# Designing a minibinder for an EthD domain-containing protein

The target is an EthD domain-containing protein.

Target sequence: MSATISEPTSTLRQDRVRAVALMYPKEGVSFEEFDKYWLEEHSKVFTSIAIVKKNLTKYEQFHFNPTVNQALQTQGSPALPHAGMAIFEAESYEKLMKVFKDSEYVRVVMPDEEKFFDRSKSTVLTGPFATIFGQ

Starting binder sequence: SEEFERLVARLSPRIQRELRQLLEENPSDELYEFAFENVRAILEYADEVEEEAGDMSEEEREELERAVDSMMDAQLAMMRFWLAIQQ

Modelled complex:
Amino acid sequence: MSATISEPTSTLRQDRVRAVALMYPKEGVSFEEFDKYWLEEHSKVFTSIAIVKKNLTKYEQFHFNPTVNQALQTQGSPALPHAGMAIFEAESYEKLMKVFKDSEYVRVVMPDEEKFFDRSKSTVLTGPFATIFGQ
Amino acid sequence: SEEFERLVARLSPRIQRELRQLLEENPSDELYEFAFENVRAILEYADEVEEEAGDMSEEEREELERAVDSMMDAQLAMMRFWLAIQQ
Repeated sequence: MSATISEPTSTLRQDRVRAVALMYPKEGVSFEEFDKYWLEEHSKVFTSIAIVKKNLTKYEQFHFNPTVNQALQTQGSPALPHAGMAIFEAESYEKLMKVFKDSEYVRVVMPDEEKFFDRSKSTVLTGPFATIFGQ
Repeated sequence: SEEFERLVARLSPRIQRELRQLLEENPSDELYEFAFENVRAILEYADEVEEEAGDMSEEEREELERAVDSMMDAQLAMMRFWLAIQQ
């Protein structure tokens, strides 16, 4: 009945790694077109390959709100030109990397990315994380 | 292998140089297989685009070449990531 309340931990998780991709629209694709295609079409393409659901424990799309983000910019803060951030989690770097090395990712997903996404203006970051509170 | 060398020869000179250098500096059956499978998959995509297009303008062909380079640049980065996590 009562859930066990555990103390918050201040340690990095050793059972998960996270990667994030800051994504920029391809030339000729508006941010609105990018947002729509990414959510409605690309998400289906990415999740259609078996290794994605096998190896990733989480896939999220964080769609930036340009109006709110512009309002939040403070004097001297650099503007971030990206339209959103893809968030991936896996149990290890090896499981994460195997998604992006997979031949179906290369054959099916990468051609779809060429339609809306500019890799040269995009950045991937990876590392461990800690959930201080939340899920 | 003969097939791998034929495939690599179809890539831009810059990509060929970077890929060969990476493989020479890091001899490994696993890395070689990674490279081989990805080069094959990317060039099969290029072949499919050419087949579906029929006649390609010079502009369309240049765009396809840039896409192949972009895809290869991404996979070279993945190969470096693979090497880094092997420690």

All structures here are computed, so every effect on binding is a prediction, not a measurement.

## Binder helices 3 and 4

Is E44Y predicted to be bad news for binding? Yes, it is. In helix 3, the binder's Glu44 forms a salt bridge with target Arg107. Tyrosine still lies against that arginine but has no charge to pair with it, which probably explains the loss. The starting design remains the current lead, and each round builds on the lead until a variant beats it.

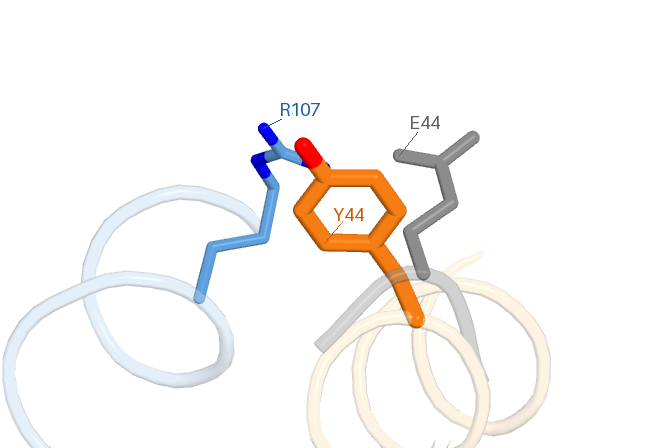
E44Y beside target Arg107, with the old side chain gray, the new one orange and the target's residues blue. Only one of the repeated predictions is pictured each time, with dashes for its possible hydrogen bonds; the text follows the consensus of the predictions, so the two can differ.

Is the M71K and I85L variant predicted to improve on the current lead? No, it is a large step backward. In helix 4, binder Met71 rests on target Met110, Pro111 and Glu114. Lysine pairs with Glu114 but leaves Pro111, and the binder's links to target Lys26 and Arg119 through Glu63 and Ser70 break. Leu85 keeps target Tyr93 and trades Glu94 for Met97. A charge on a largely nonpolar patch may be costly, though neither edit is tested alone.

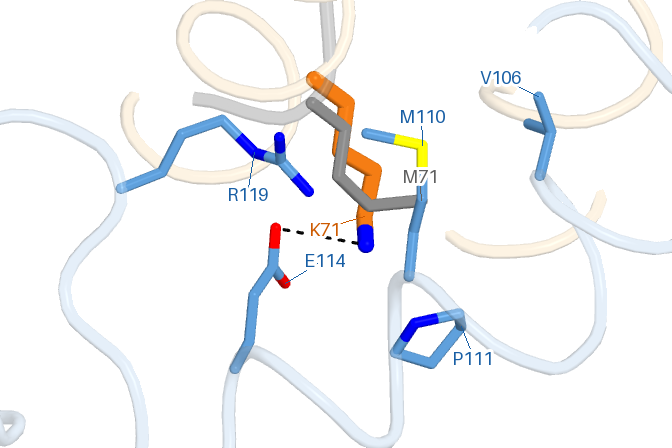
M71K with target Met110, Pro111 and Glu114.

If we make A41R and F81L, do we lose predicted affinity? Yes, it falls sharply. Binder Ala41 sits against target Val106 and Arg107. Arginine contacts Ser103 and Val106 instead, while the binder loses its Glu44 salt bridge and the hydrogen bond from Asn38 to the target's Lys101 backbone. Leu81 keeps target Met97 but loses Tyr93. Crowding and reduced nonpolar coverage could both contribute.

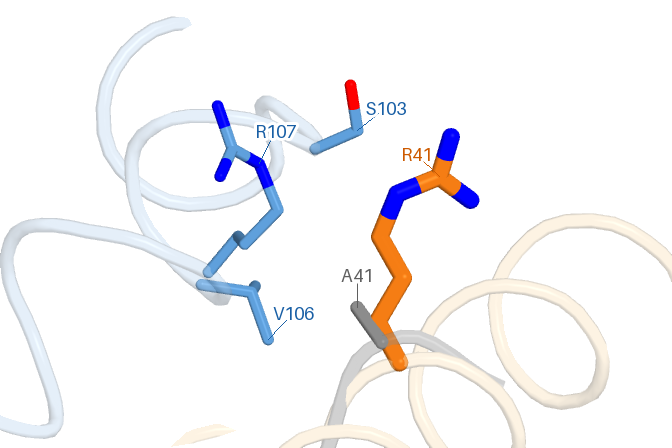
A41R with target Ser103, Val106 and Arg107.

Is A74V a gain-of-affinity edit in the model? No, it reduces predicted affinity. Binder Ala74 only grazes target Met110 and Arg119. Valine settles against Met110, but binder Gln75 loses its own contact there, suggesting that the added bulk displaces a useful neighbor.

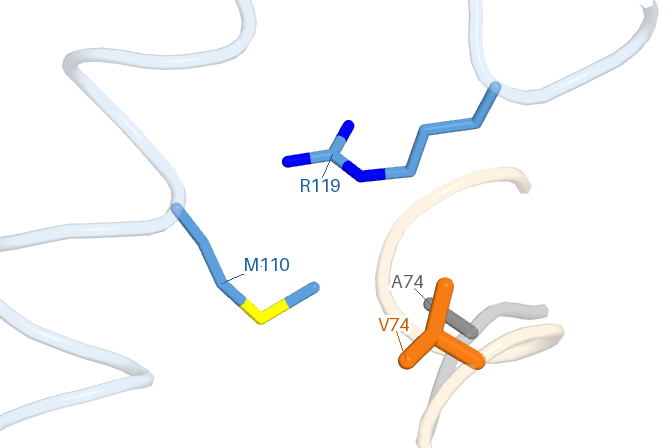
A74V with target Met110 and Arg119.

Are A41Q and M71S likely to strengthen binding? No, they are predicted to weaken it greatly. Both put polar groups where nonpolar side chains meet the target, around its Val106 and Met110. The variant cannot be placed reliably, so there are no new contacts to explain the result.

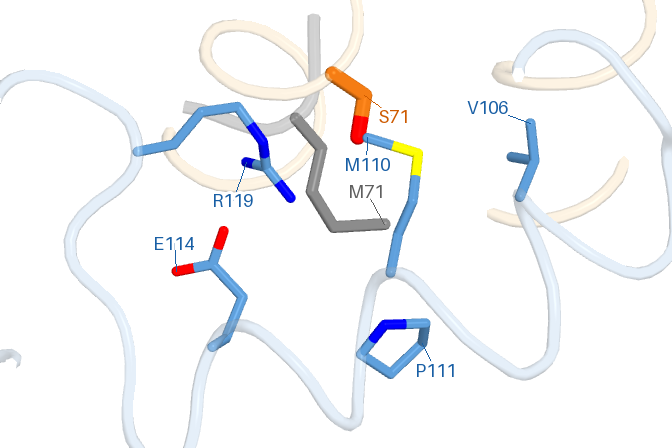
M71S with target Val106, Met110, Pro111 and Glu114.

If we introduce Q75E and I85M, should we expect the binder to improve? No, expect a steep decline. Binder Gln75 hydrogen-bonds to the backbone of target Phe100 and touches Val106 and Met110. Glutamate keeps only Met110, plausibly because it lacks the amide's hydrogen-bond donor. Binder Asn38 also loses its backbone bond, while Met85 exchanges target Glu94 for Met97. The two edits' effects cannot be separated.

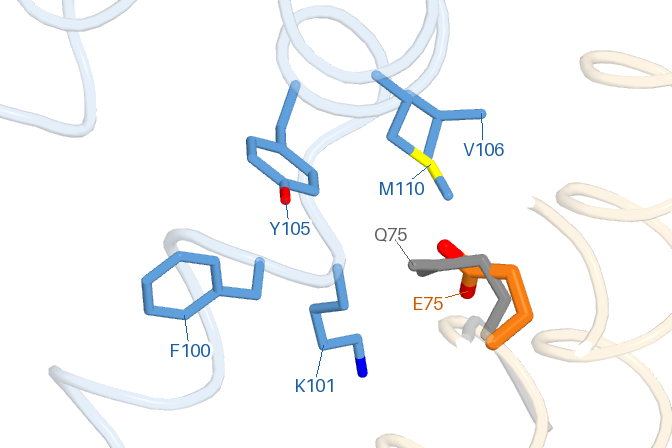
Q75E with target Phe100, Val106 and Met110.

Are F34Y and I85R bad news for predicted binding? Yes, very bad news. In the current lead, Phe34 leans on target Lys101, and Ile85 on target Tyr93 and Glu94. Both replacements are more polar, but the model finds no dependable arrangement for the complex, leaving the cause open.

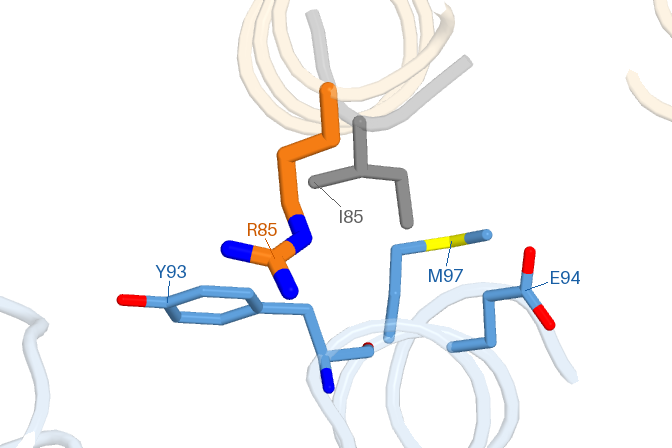
I85R, with the variant laid onto the earlier design's pose, near target Tyr93, Glu94 and Met97.

Is the A41Y and Q75L variant predicted to improve on the current lead? No, it is a step backward. Tyr41 adds target Ser103 to alanine's contacts, but the binder's Asn38 hydrogen bond and Glu44 salt bridge disappear. Leu75 cannot bond to the target's Phe100 backbone and only brushes Met110. The added packing apparently fails to repay the lost polar links.

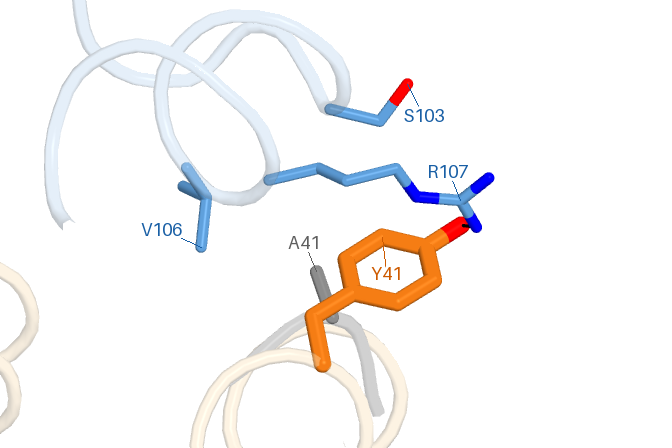
A41Y with target Ser103, Val106 and Arg107.

## Around target Lys26, Arg107 and Glu114

If we make E63R, do we lose predicted affinity? Yes, it falls. Binder Glu63 forms a salt bridge with Lys26 in a target loop. Arginine shares the lysine's charge and finds no lasting partner, so the broken pair is the likely cause.

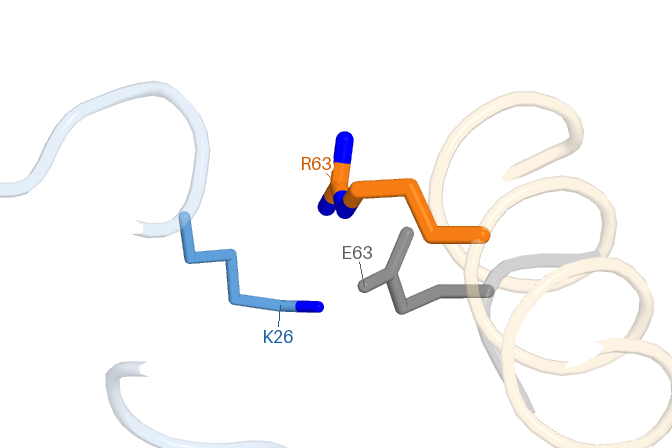
E63R with target Lys26.

Do F34M and M71R bring a gain in predicted affinity? No, they reduce it. Met34 retains the contact with target Lys101. Arg71 keeps methionine's partners and adds a salt bridge to target Glu114, but binder Glu63, Ala67 and Gln75 each lose a contact. As with lysine, the new charge pair may come at its neighbors' expense, though F34M could also contribute.

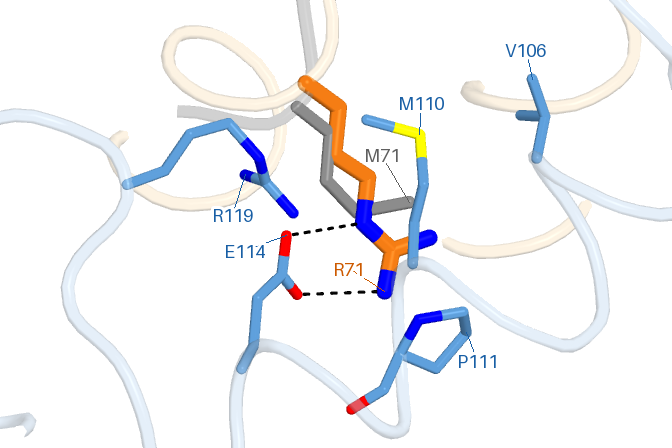
M71R with target Met110, Pro111 and Glu114.

Are R40D and I42L likely to strengthen binding? No, they are predicted to weaken it. Binder Arg40 scarcely reaches target Arg107, and aspartate makes no consistent contact. Leu42 largely withdraws from target Val106, where isoleucine fits closely. That looser fit may matter, and a new salt bridge from binder Glu48 to Arg107 does not rescue the pair.

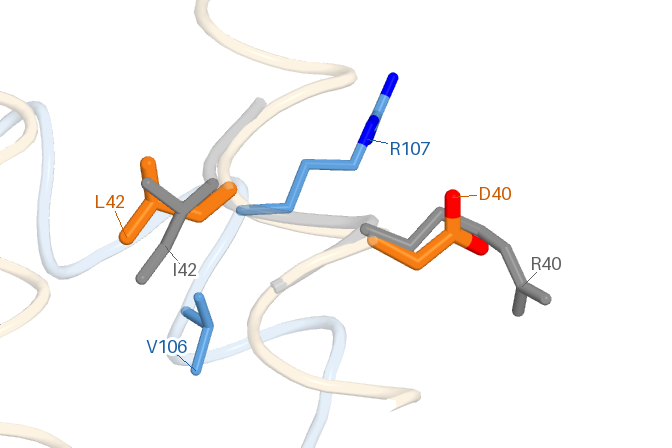
I42L and R40D with target Val106 and Arg107.

If we introduce A67I, should we expect the binder to improve? Yes, improvement is expected, and this variant becomes the current lead. Like alanine, Ile67 lies against target Glu114, perhaps covering more of its side-chain carbons. Binder Met71 gives up Glu114, while binder Glu48 gains a salt bridge to target Arg107, so the benefit may be partly indirect.

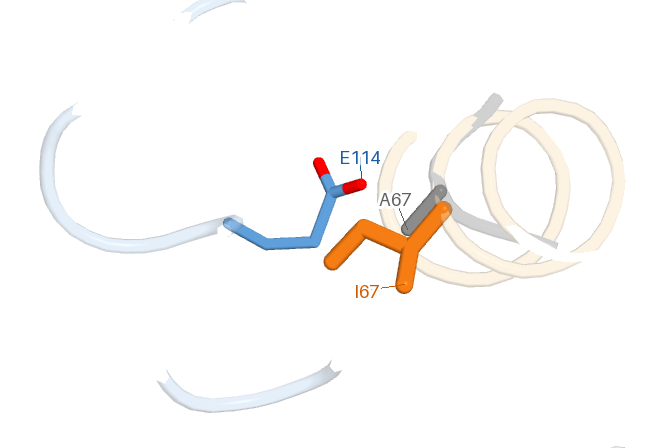
A67I with target Glu114.

## Along binder helix 4, from target Arg119 to Tyr93

Are A74G and I85L bad news for predicted binding? No, they are good news, and both join A67I in the current lead. Gly74, like alanine, only skims target Met110 and Arg119, but binder Ser70 gains a backbone hydrogen bond to Arg119. Leu85 touches target Met97 as well as Tyr93, where isoleucine in the preceding lead reaches only Tyr93. Either edit could be responsible, and the result suggests that M71K drives the earlier loss involving I85L.

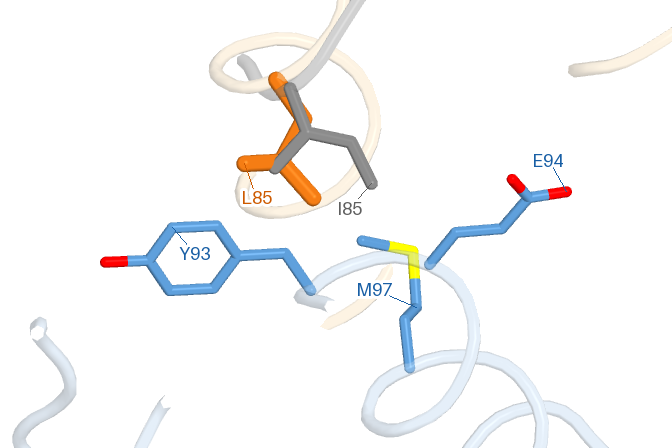
I85L with target Tyr93, Glu94 and Met97.

Is the I67L and L85A variant predicted to improve on the current lead? No, it is a step backward. Leu67 still meets target Glu114, but Ala85 keeps only target Tyr93 and loses Met97. Salt bridges from binder Glu63 to target Lys26 and binder Arg66 to target Glu114 also vanish. Altered branching at 67 or shorter reach at 85 could account for the decline.

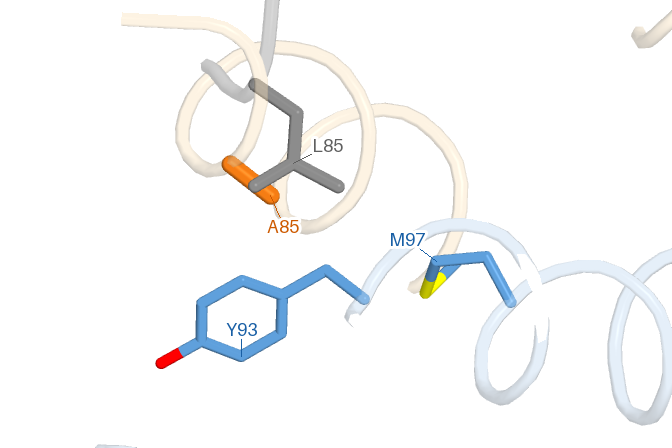
L85A with target Tyr93 and Met97.

If we make M71I and A77R, do we lose predicted affinity? No, we gain it, and both edits enter the current lead. Ile71 lets go of target Val106 but stays on Met110 and Pro111, keeping that contact nonpolar. Binder Ala77 has no regular partner, whereas the long arginine donates hydrogen bonds to the backbone of target Arg119 and Ser122. Those bonds are a plausible source of the gain, but neither edit is isolated.

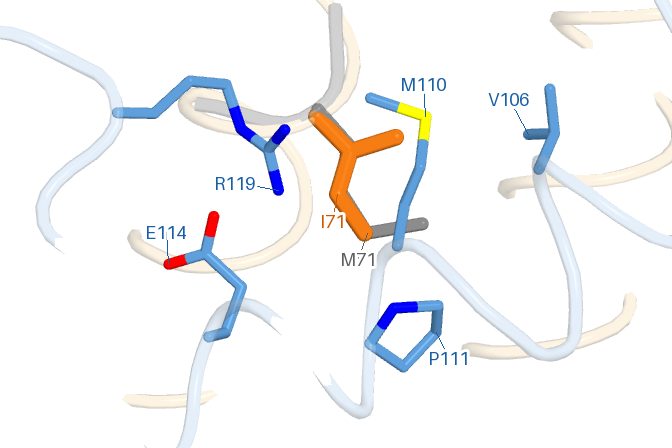
M71I with target Val106, Met110 and Pro111.

Do Y45L and F81S bring a gain in predicted affinity? No, they reduce it greatly. Leu45 keeps tyrosine's partners, target Arg107 and Pro111, with a smaller surface. Binder Phe81 covers target Met97 and Thr126, whereas serine hardly reaches Met97. Losing either aromatic ring may contribute.

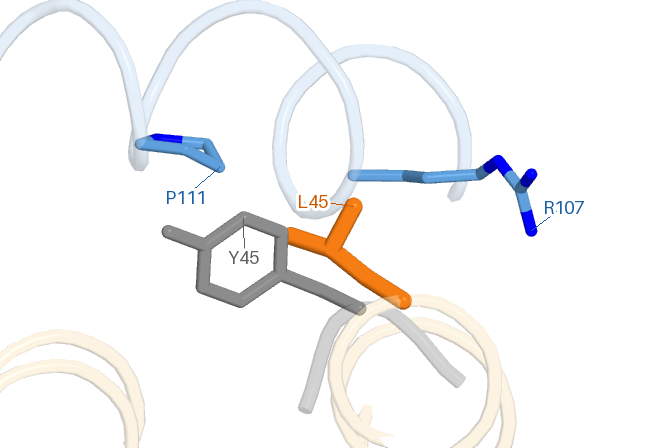
Y45L with target Arg107 and Pro111.

Are F34W and F81R likely to strengthen binding? No, they are predicted to weaken it. Trp34 stays on target Lys101, but Arg81 abandons target Met97 and Thr126. Binder Arg77 loses both backbone bonds, and Leu85 leaves target Tyr93. Despite new packing elsewhere, the result fits a preference for phenylalanine at 81, without proving it.

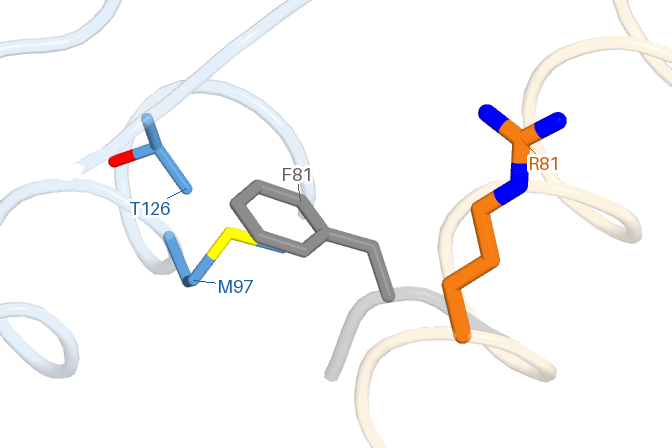
F81R with target Met97 and Thr126.

## The whole interface

The best design carries A67I, M71I, A74G, A77R and I85L. It is predicted to bind far better than the starting design, and its interface is modeled with confidence.

Final binder sequence: SEEFERLVARLSPRIQRELRQLLEENPSDELYEFAFENVRAILEYADEVEEEAGDMSEEEREELERIVDSIMDGQLRMMRFWLALQQ

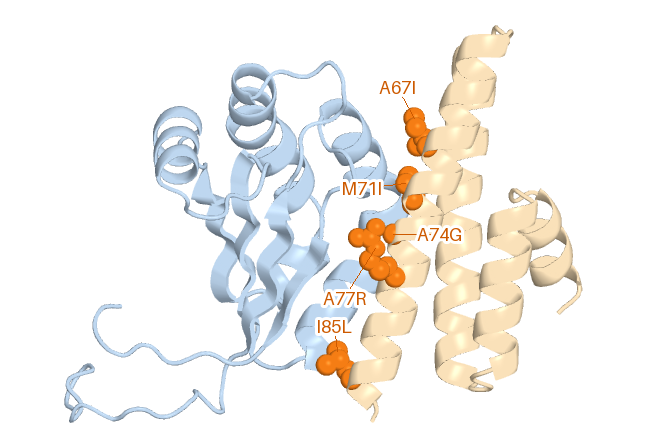
The final complex, with the target pale blue, the binder pale orange and side chains that differ from the start as orange spheres.

The predictions favor nonpolar side chains along binder helix 4: Ile67 against target Glu114, Ile71 on target Met110 and Pro111, and Met78, Phe81, Trp82 and Leu85 around target Met97. In helix 3, they favor keeping small Ala41 and branched Ile42 on target Val106, with Phe34 on target Lys101 and Tyr45 on target Arg107 and Pro111.

Around this packing, they favor acidic binder residues at 44 and 63, facing target Arg107 and Lys26. They also favor hydrogen bonds from binder Asn38, Gln75 and Arg77 to the target's backbone, and from binder Ser70 to target Glu114 and Arg119.

The predictions disfavor removing those acids, adding bulk at binder positions 41 or 74, putting a polar or charged residue at 71, and replacing Gln75 or Phe81. The evidence is most direct at 44, 63, 67 and 74, where single edits are tested. The other preferences rest on paired edits or on modeled contacts alone.